# Side-chain swaps in a minibinder against a DUF3887 protein

The starting design was a 63-residue helical minibinder that laid its first helix across the strands of a DUF3887 domain-containing protein from *Deinococcus puniceus*.

Target: MNTHTPQQAVTEFLTLWQAGAYNEMARLLPKQGTPLKKQPVGKVRQTYRVRTLQTFVVLAAADTDPAAANVDVQLVYAEAGELHFKRWRFRMVHFGKGEQPVPRNRAQGRWKPQATYLLPDPPALRA

Starting design: MASPEEEEIFISLLVRVLARRGIYSSREIRRFIRRHRLSGYVSPRAFRRIVRRARRARRARRR

Computed backbone of the complex, before any changes:
Amino acid sequence: MNTHTPQQAVTEFLTLWQAGAYNEMARLLPKQGTPLKKQPVGKVRQTYRVRTLQTFVVLAAADTDPAAANVDVQLVYAEAGELHFKRWRFRMVHFGKGEQPVPRNRAQGRWKPQATYLLPDPPALRA
Amino acid sequence: MASPEEEEIFISLLVRVLARRGIYSSREIRRFIRRHRLSGYVSPRAFRRIVRRARRARRARRR
Repeated sequence: MNTHTPQQAVTEFLTLWQAGAYNEMARLLPKQGTPLKKQPVGKVRQTYRVRTLQTFVVLAAADTDPAAANVDVQLVYAEAGELHFKRWRFRMVHFGKGEQPVPRNRAQGRWKPQATYLLPDPPALRA
Repeated sequence: MASPEEEEIFISLLVRVLARRGIYSSREIRRFIRRHRLSGYVSPRAFRRIVRRARRARRARRR
């Protein structure tokens, strides 16, 4: 998989979520555990499987350091029978071997979502 | 107050969801907005834009 930008990595991840491809999503997350790093199936189950992603759009991205970027997205997902329009921030890290952050210009790295944050709701639409 | 960009994003996503669910009439759209507690985000002007765009999406699918 040729992932060129943090935005493209988030788009790939959200497309898999929308398709319900949870095993594939787990492969795109940073592995966890010490010293053996494992796919975070529990995180996918707890955060993504409980919601059905209806649609999304990537809003903005901002580099935070040579190996990291924030990517903001607007999501529409169903949870408990209701639609939610929410903005999330994905903290994306460019990972090399051993899940070490490496600068974005390193050819063998991959962008992965390290953390997500709920952003404030936008103001109400005007007349 | 939402910026024009924020408004456009919200409307675009809502129209996309409505189209996927086959919801196109103003009555259906109003009911949908009420059901999902979106009334605080949708002004009368935004509502007219949503209806117009949903009808356009319906026509594009039918050809």

Binder I9, F10, L13, L14 and V17 covered a largely hydrophobic surface including target V57, L59, V76, F85 and L125. Around it, binder E6 paired with target R87, while binder R16, R20 and R21 hydrogen-bonded to target Q54–F56. The second helix and following loop added contacts around target L83 and F85. All structures and changes in binding were computed, not measured.

## Trial 1

With A2K, I9W, L13Y and R16L, the design ranked far worse, and no reliable pose emerged. Binder I9 and L13 had sat against the target strands, so crowding by larger rings is plausible, as is the loss of R16's hydrogen bonds.

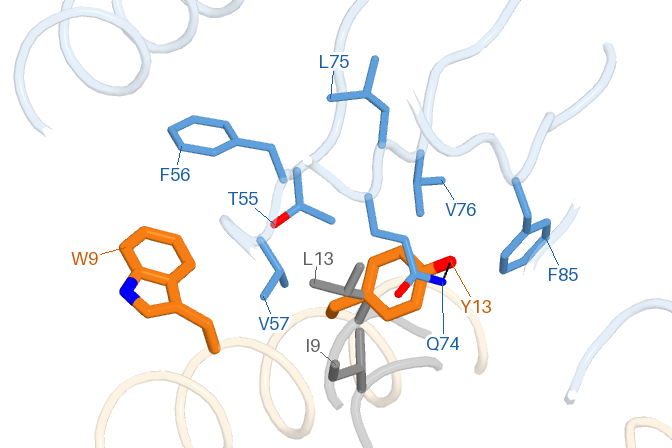
L13Y and I9W near target V57, Q74 and V76, with old side chains gray, new ones orange and target residues blue. The close-ups each come from a single predicted structure, whose polar contacts are dashed; the text goes by what most predictions agree on, which may be fewer bonds.

## Trial 2

A2I and I11W left predicted binding essentially unchanged and were not kept. Binder I2 still touched target L125 and added a backbone hydrogen bond to P123. Position 11 stayed off the interface, which may explain why tryptophan was tolerated.

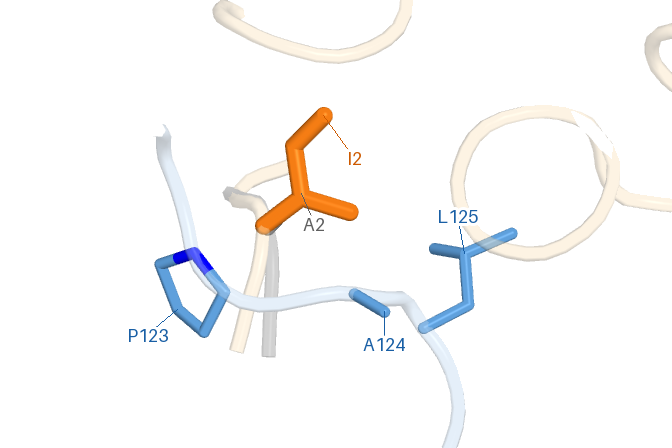
A2I beside target P123, A124 and L125.

## Trial 3

The variant carrying M1S, Y41P, F47H and R61A ranked better and became the working design. Binder loop residue 41 lost its hydrogen bond to target D121, and none of the new residues engaged the target steadily. Proline may have stiffened the loop, but the contacts do not explain the gain.

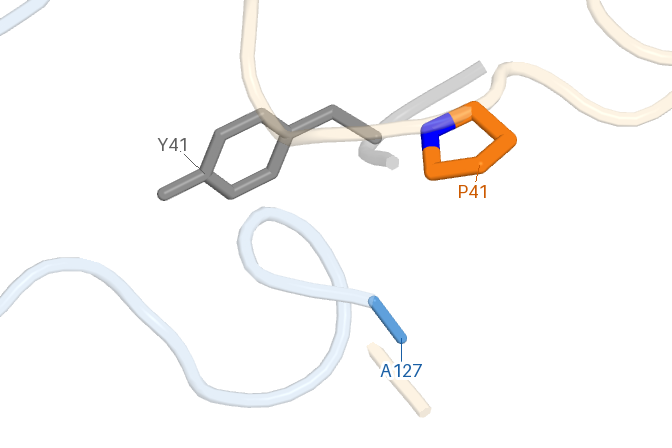
Y41P near target A127, with the old binder laid onto the new pose.

## Trial 4

Together, E6Q, F10Y, L13F and R16A were predicted to be very damaging. The binder could not be placed with confidence. These first-helix swaps added a hydroxyl where F10 had met target F85 and L125, enlarged L13 and removed R16's hydrogen-bonding group; any could have contributed.

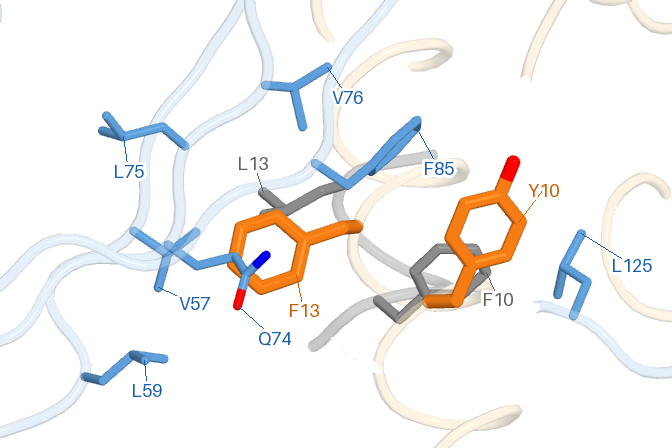
L13F and F10Y near target V57, V76, F85 and L125.

## Trial 5

R16H alone sharply reduced predicted binding. Arginine had lain against target T55, hydrogen-bonding to it and to the F56 backbone. Histidine made no lasting contact, probably because it was too short, and binder V17 and R21 also lost their partners.

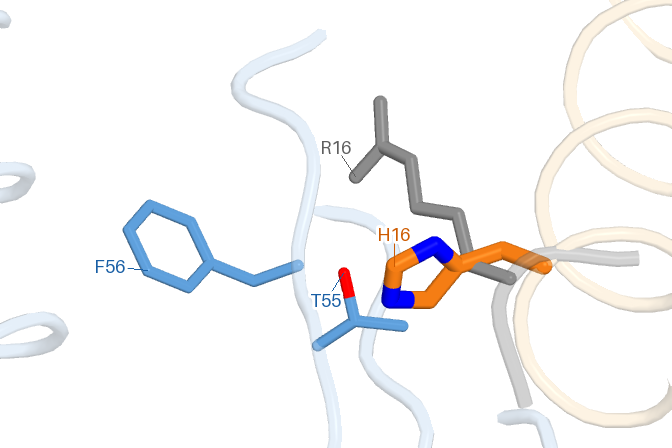
R16H beside target T55 and F56.

## Trial 6

A46V, in the third helix, improved predicted binding and was carried forward. Neither residue held a target contact, but binder R37 gained a salt bridge to target E82 and binder P41 settled against target L125. The effect was presumably indirect, perhaps through the binder's own packing.

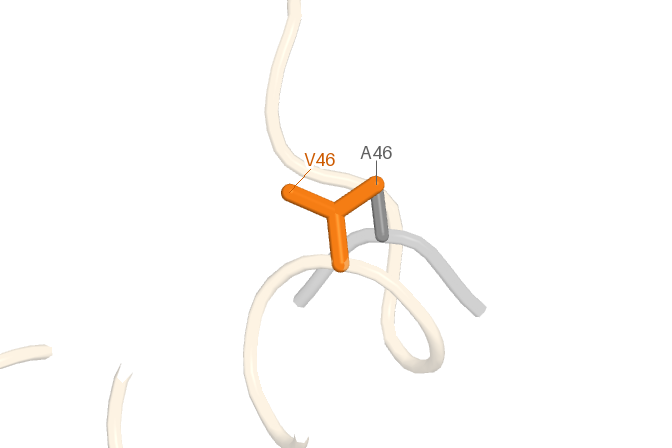
A46V, with no target residue close enough to draw.

## Trial 7

R16H, now alongside V46, again ranked far worse. Histidine touched target T55 this time but replaced none of arginine's hydrogen bonds, suggesting that contact alone was insufficient.

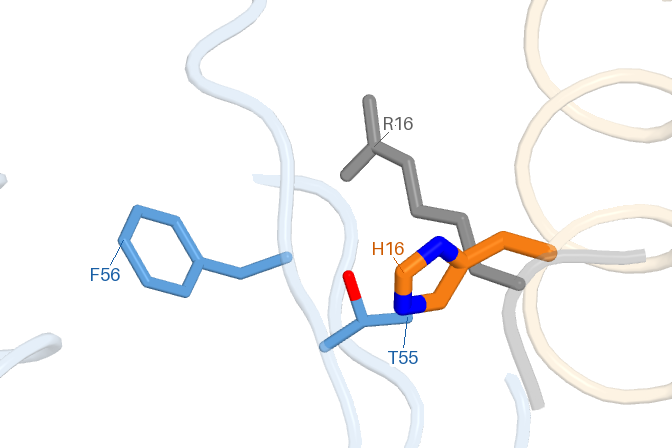
R16H near target T55 and F56.

## Trial 8

S26A and R37G were predicted to be advantageous, and both joined the working design. Position 26 remained off the interface, while binder residue 37 gave up its salt bridge to target E82. Alanine may have stabilized the second helix, or glycine eased the turn after it; no new contact accounted for the result.

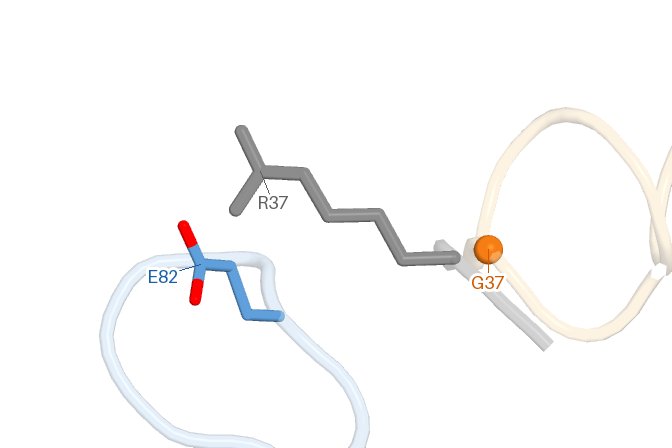
R37G beside target E82.

## Trial 9

Predicted binding fell steeply with I9Q, R16Y, F32I and H36I. The pose shifted, binder Q9 and I32 only grazed target L59 and L83 respectively, and binder I36 moved onto target F85. Tyrosine met target T55 without arginine's hydrogen bonds, one likely cost among several.

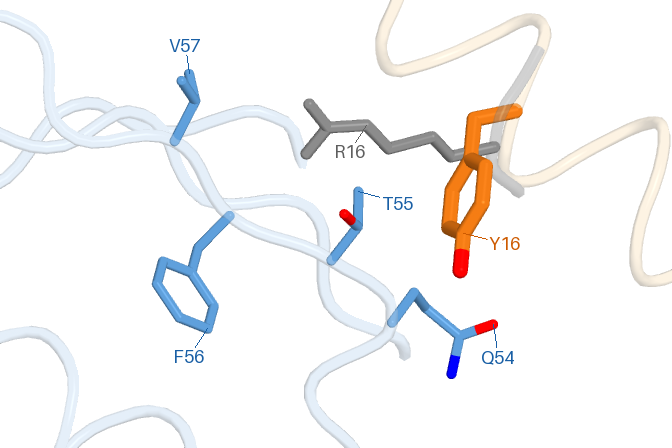
R16Y against target Q54–V57.

## Trial 10

The pair E6D and R16L ranked far worse. Binder D6 preserved the salt bridge to target R87, whereas L16, whose side chain cannot hydrogen-bond, scarcely reached target T55. Position 16 was therefore the likelier cause.

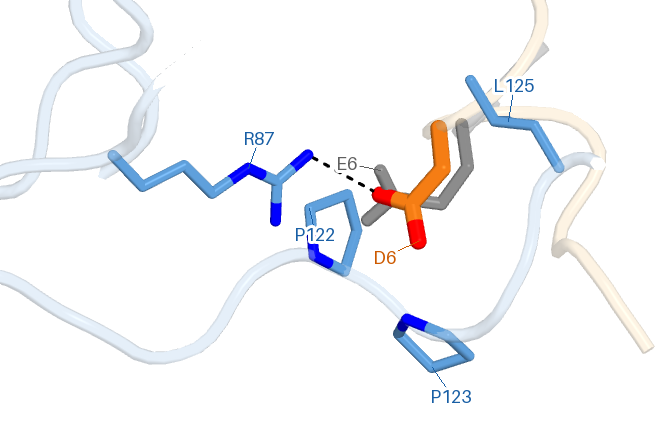
E6D near target R87, P122 and P123.

## Trial 11

F10M was predicted to be strongly damaging. The binder's ring had nestled among target F85, A124 and L125. Methionine traded A124 for P122, and binder L14 and P41 lost their contacts too. A flexible chain probably filled this site less well than a flat, rigid ring.

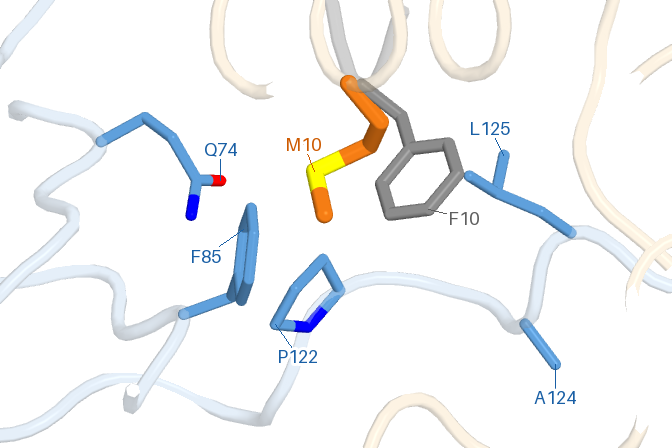
F10M among target F85, P122, A124 and L125.

## Trial 12

The loop swaps L38I and G40D greatly reduced predicted binding. Binder I38 reached target L83 as well as F85, but D40 found no partner, and binder F10 and P41 let go of target A124 and L125 respectively. Branching near the backbone or losing glycine may have reshaped the loop.

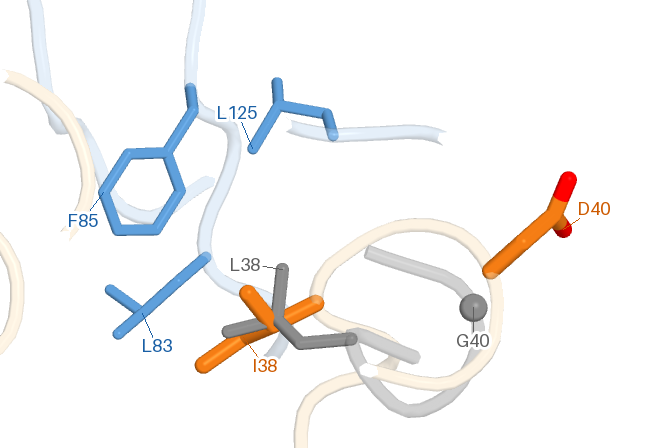
L38I and G40D near target L83, F85 and L125, with the old binder laid onto the new pose.

## Trial 13

Combining S12T, R16H, R21L and G40A gave a design that ranked far worse. Binder positions 16 and 21 lost their hydrogen bonds along target Q54–F56, while T12 and A40 made no stable contact. Given its earlier results, R16H alone might have sufficed.

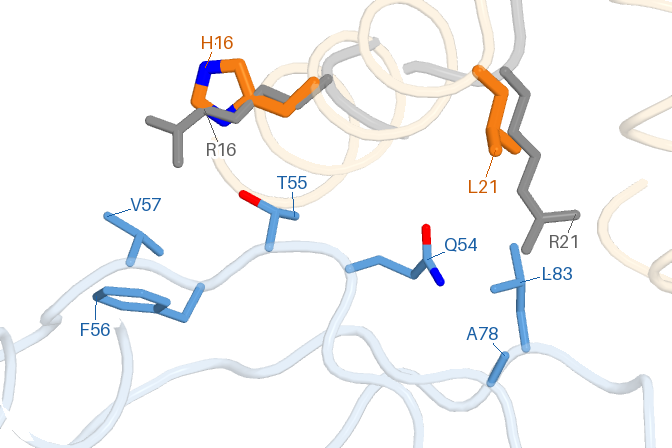
R16H and R21L near target Q54, T55 and F56.

## Trial 14

With V17L, predicted binding was much reduced. Leucine retained target V76 and also reached Q54, but binder F10 lost target F85 and A124. The extra bulk may have levered the first helix out of its close fit.

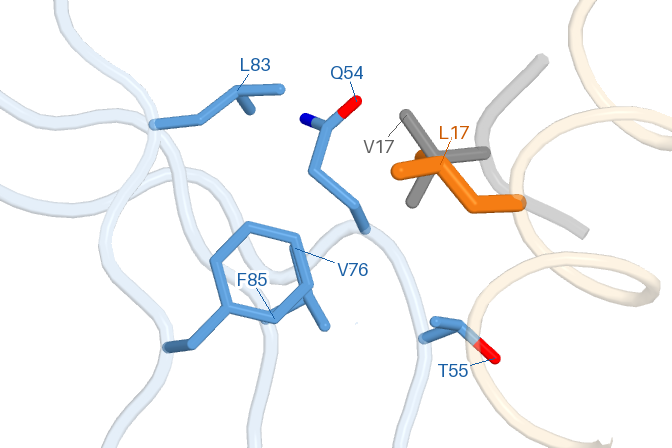
V17L near target Q54, V76 and F85.

## Trial 15

E6D, S25G, F32L and P41Y together ranked worse. Binder D6 still paired with target R87, G25 stayed clear of the target, and Y41 added target R126. Binder L32 only brushed target L83, where phenylalanine had rested, which may have offset the added contacts.

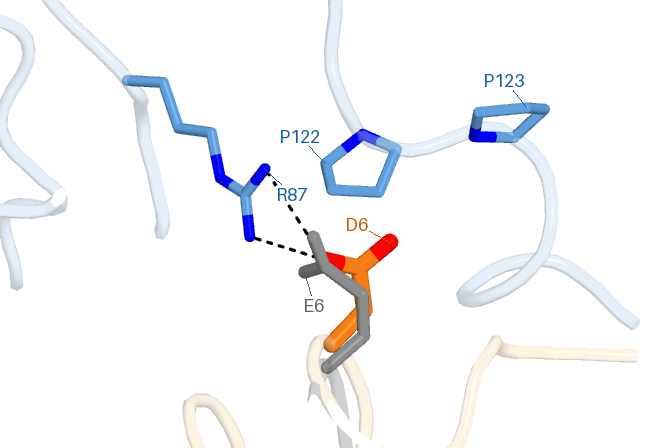
E6D beside target R87, P122 and P123.

## Trial 16

The set E6R, R16Y, R20H and R21M was predicted to be severely damaging and gave no dependable pose. Reversing the charge at binder position 6 probably repelled target R87, while the other swaps removed the arginines facing target Q54–F56.

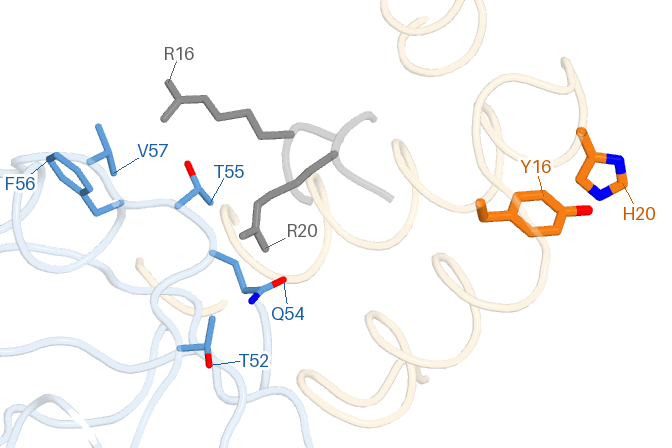
R16Y and R20H near target Q54–F56, with the variant laid onto the earlier pose.

## Trial 17

After L13K, V17I, R20E and P41E, the design ranked far worse, and its placement was uncertain. Binder L13 had covered target V57 and V76, and binder P41 target L125. Charges would be expected to suit these nonpolar surfaces poorly, though no swap was isolated.

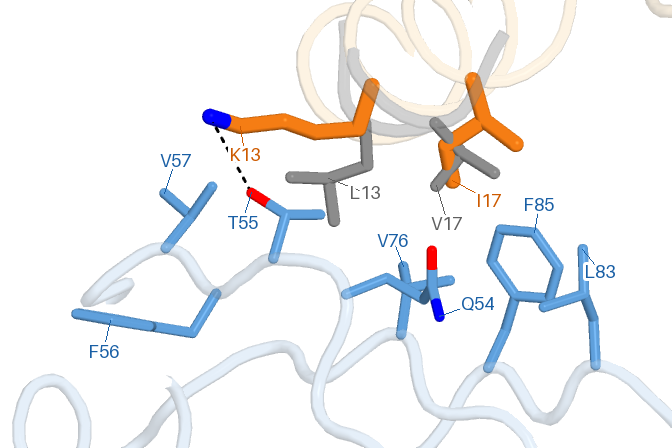
L13K and V17I near target T55, V57 and V76.

## Trial 18

L13Y with V17M reduced predicted binding drastically, leaving no trustworthy pose. Both original residues had pressed against target V76, where there was probably little room for larger side chains.

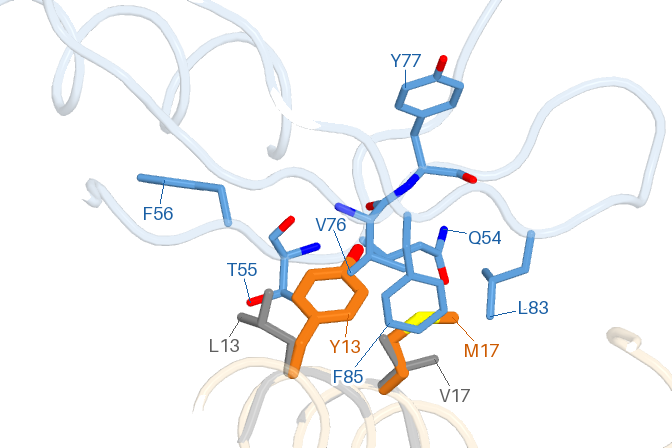
L13Y and V17M near target T55, V76 and F85, with the variant laid onto the earlier pose.

## The resulting design and the target's preferences

The best design, from trial 8, carried M1S, S26A, R37G, Y41P, A46V, F47H and R61A. It ranked far better than the start, and its interface was confidently predicted.

Final design: SASPEEEEIFISLLVRVLARRGIYSAREIRRFIRRHGLSGPVSPRVHRRIVRRARRARRAARR

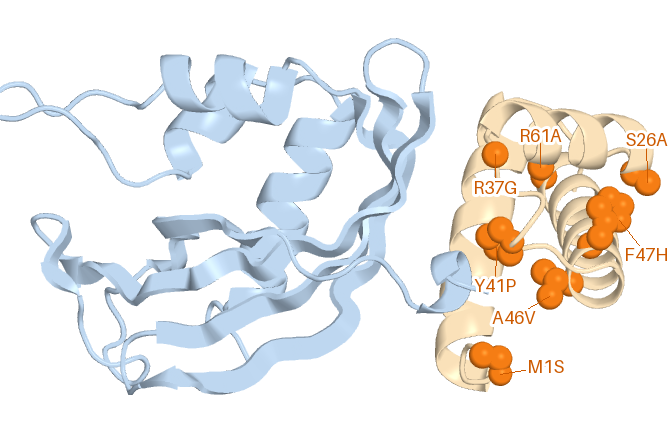
The final complex, with the target pale blue, the binder pale orange and side chains that differ from the start as orange spheres.

The predictions favor a first helix with phenylalanine at 10 against target F85 and L125, compact valine at 17 on target V76, and arginine at 16 reaching target T55 and the F56 backbone. Single swaps support each. Less directly, combined swaps favor leucine at 13, isoleucine at 9, an acid at 6 facing target R87, arginine at 21 facing target Q54, phenylalanine at 32 on target L83, and keeping binder L38 and G40.

Predicted gains came from outside this core, even at the cost of peripheral polar contacts. The changes to avoid are replacing binder R16, removing the ring at 10, enlarging 17 and, probably, putting bulk or charge at 13.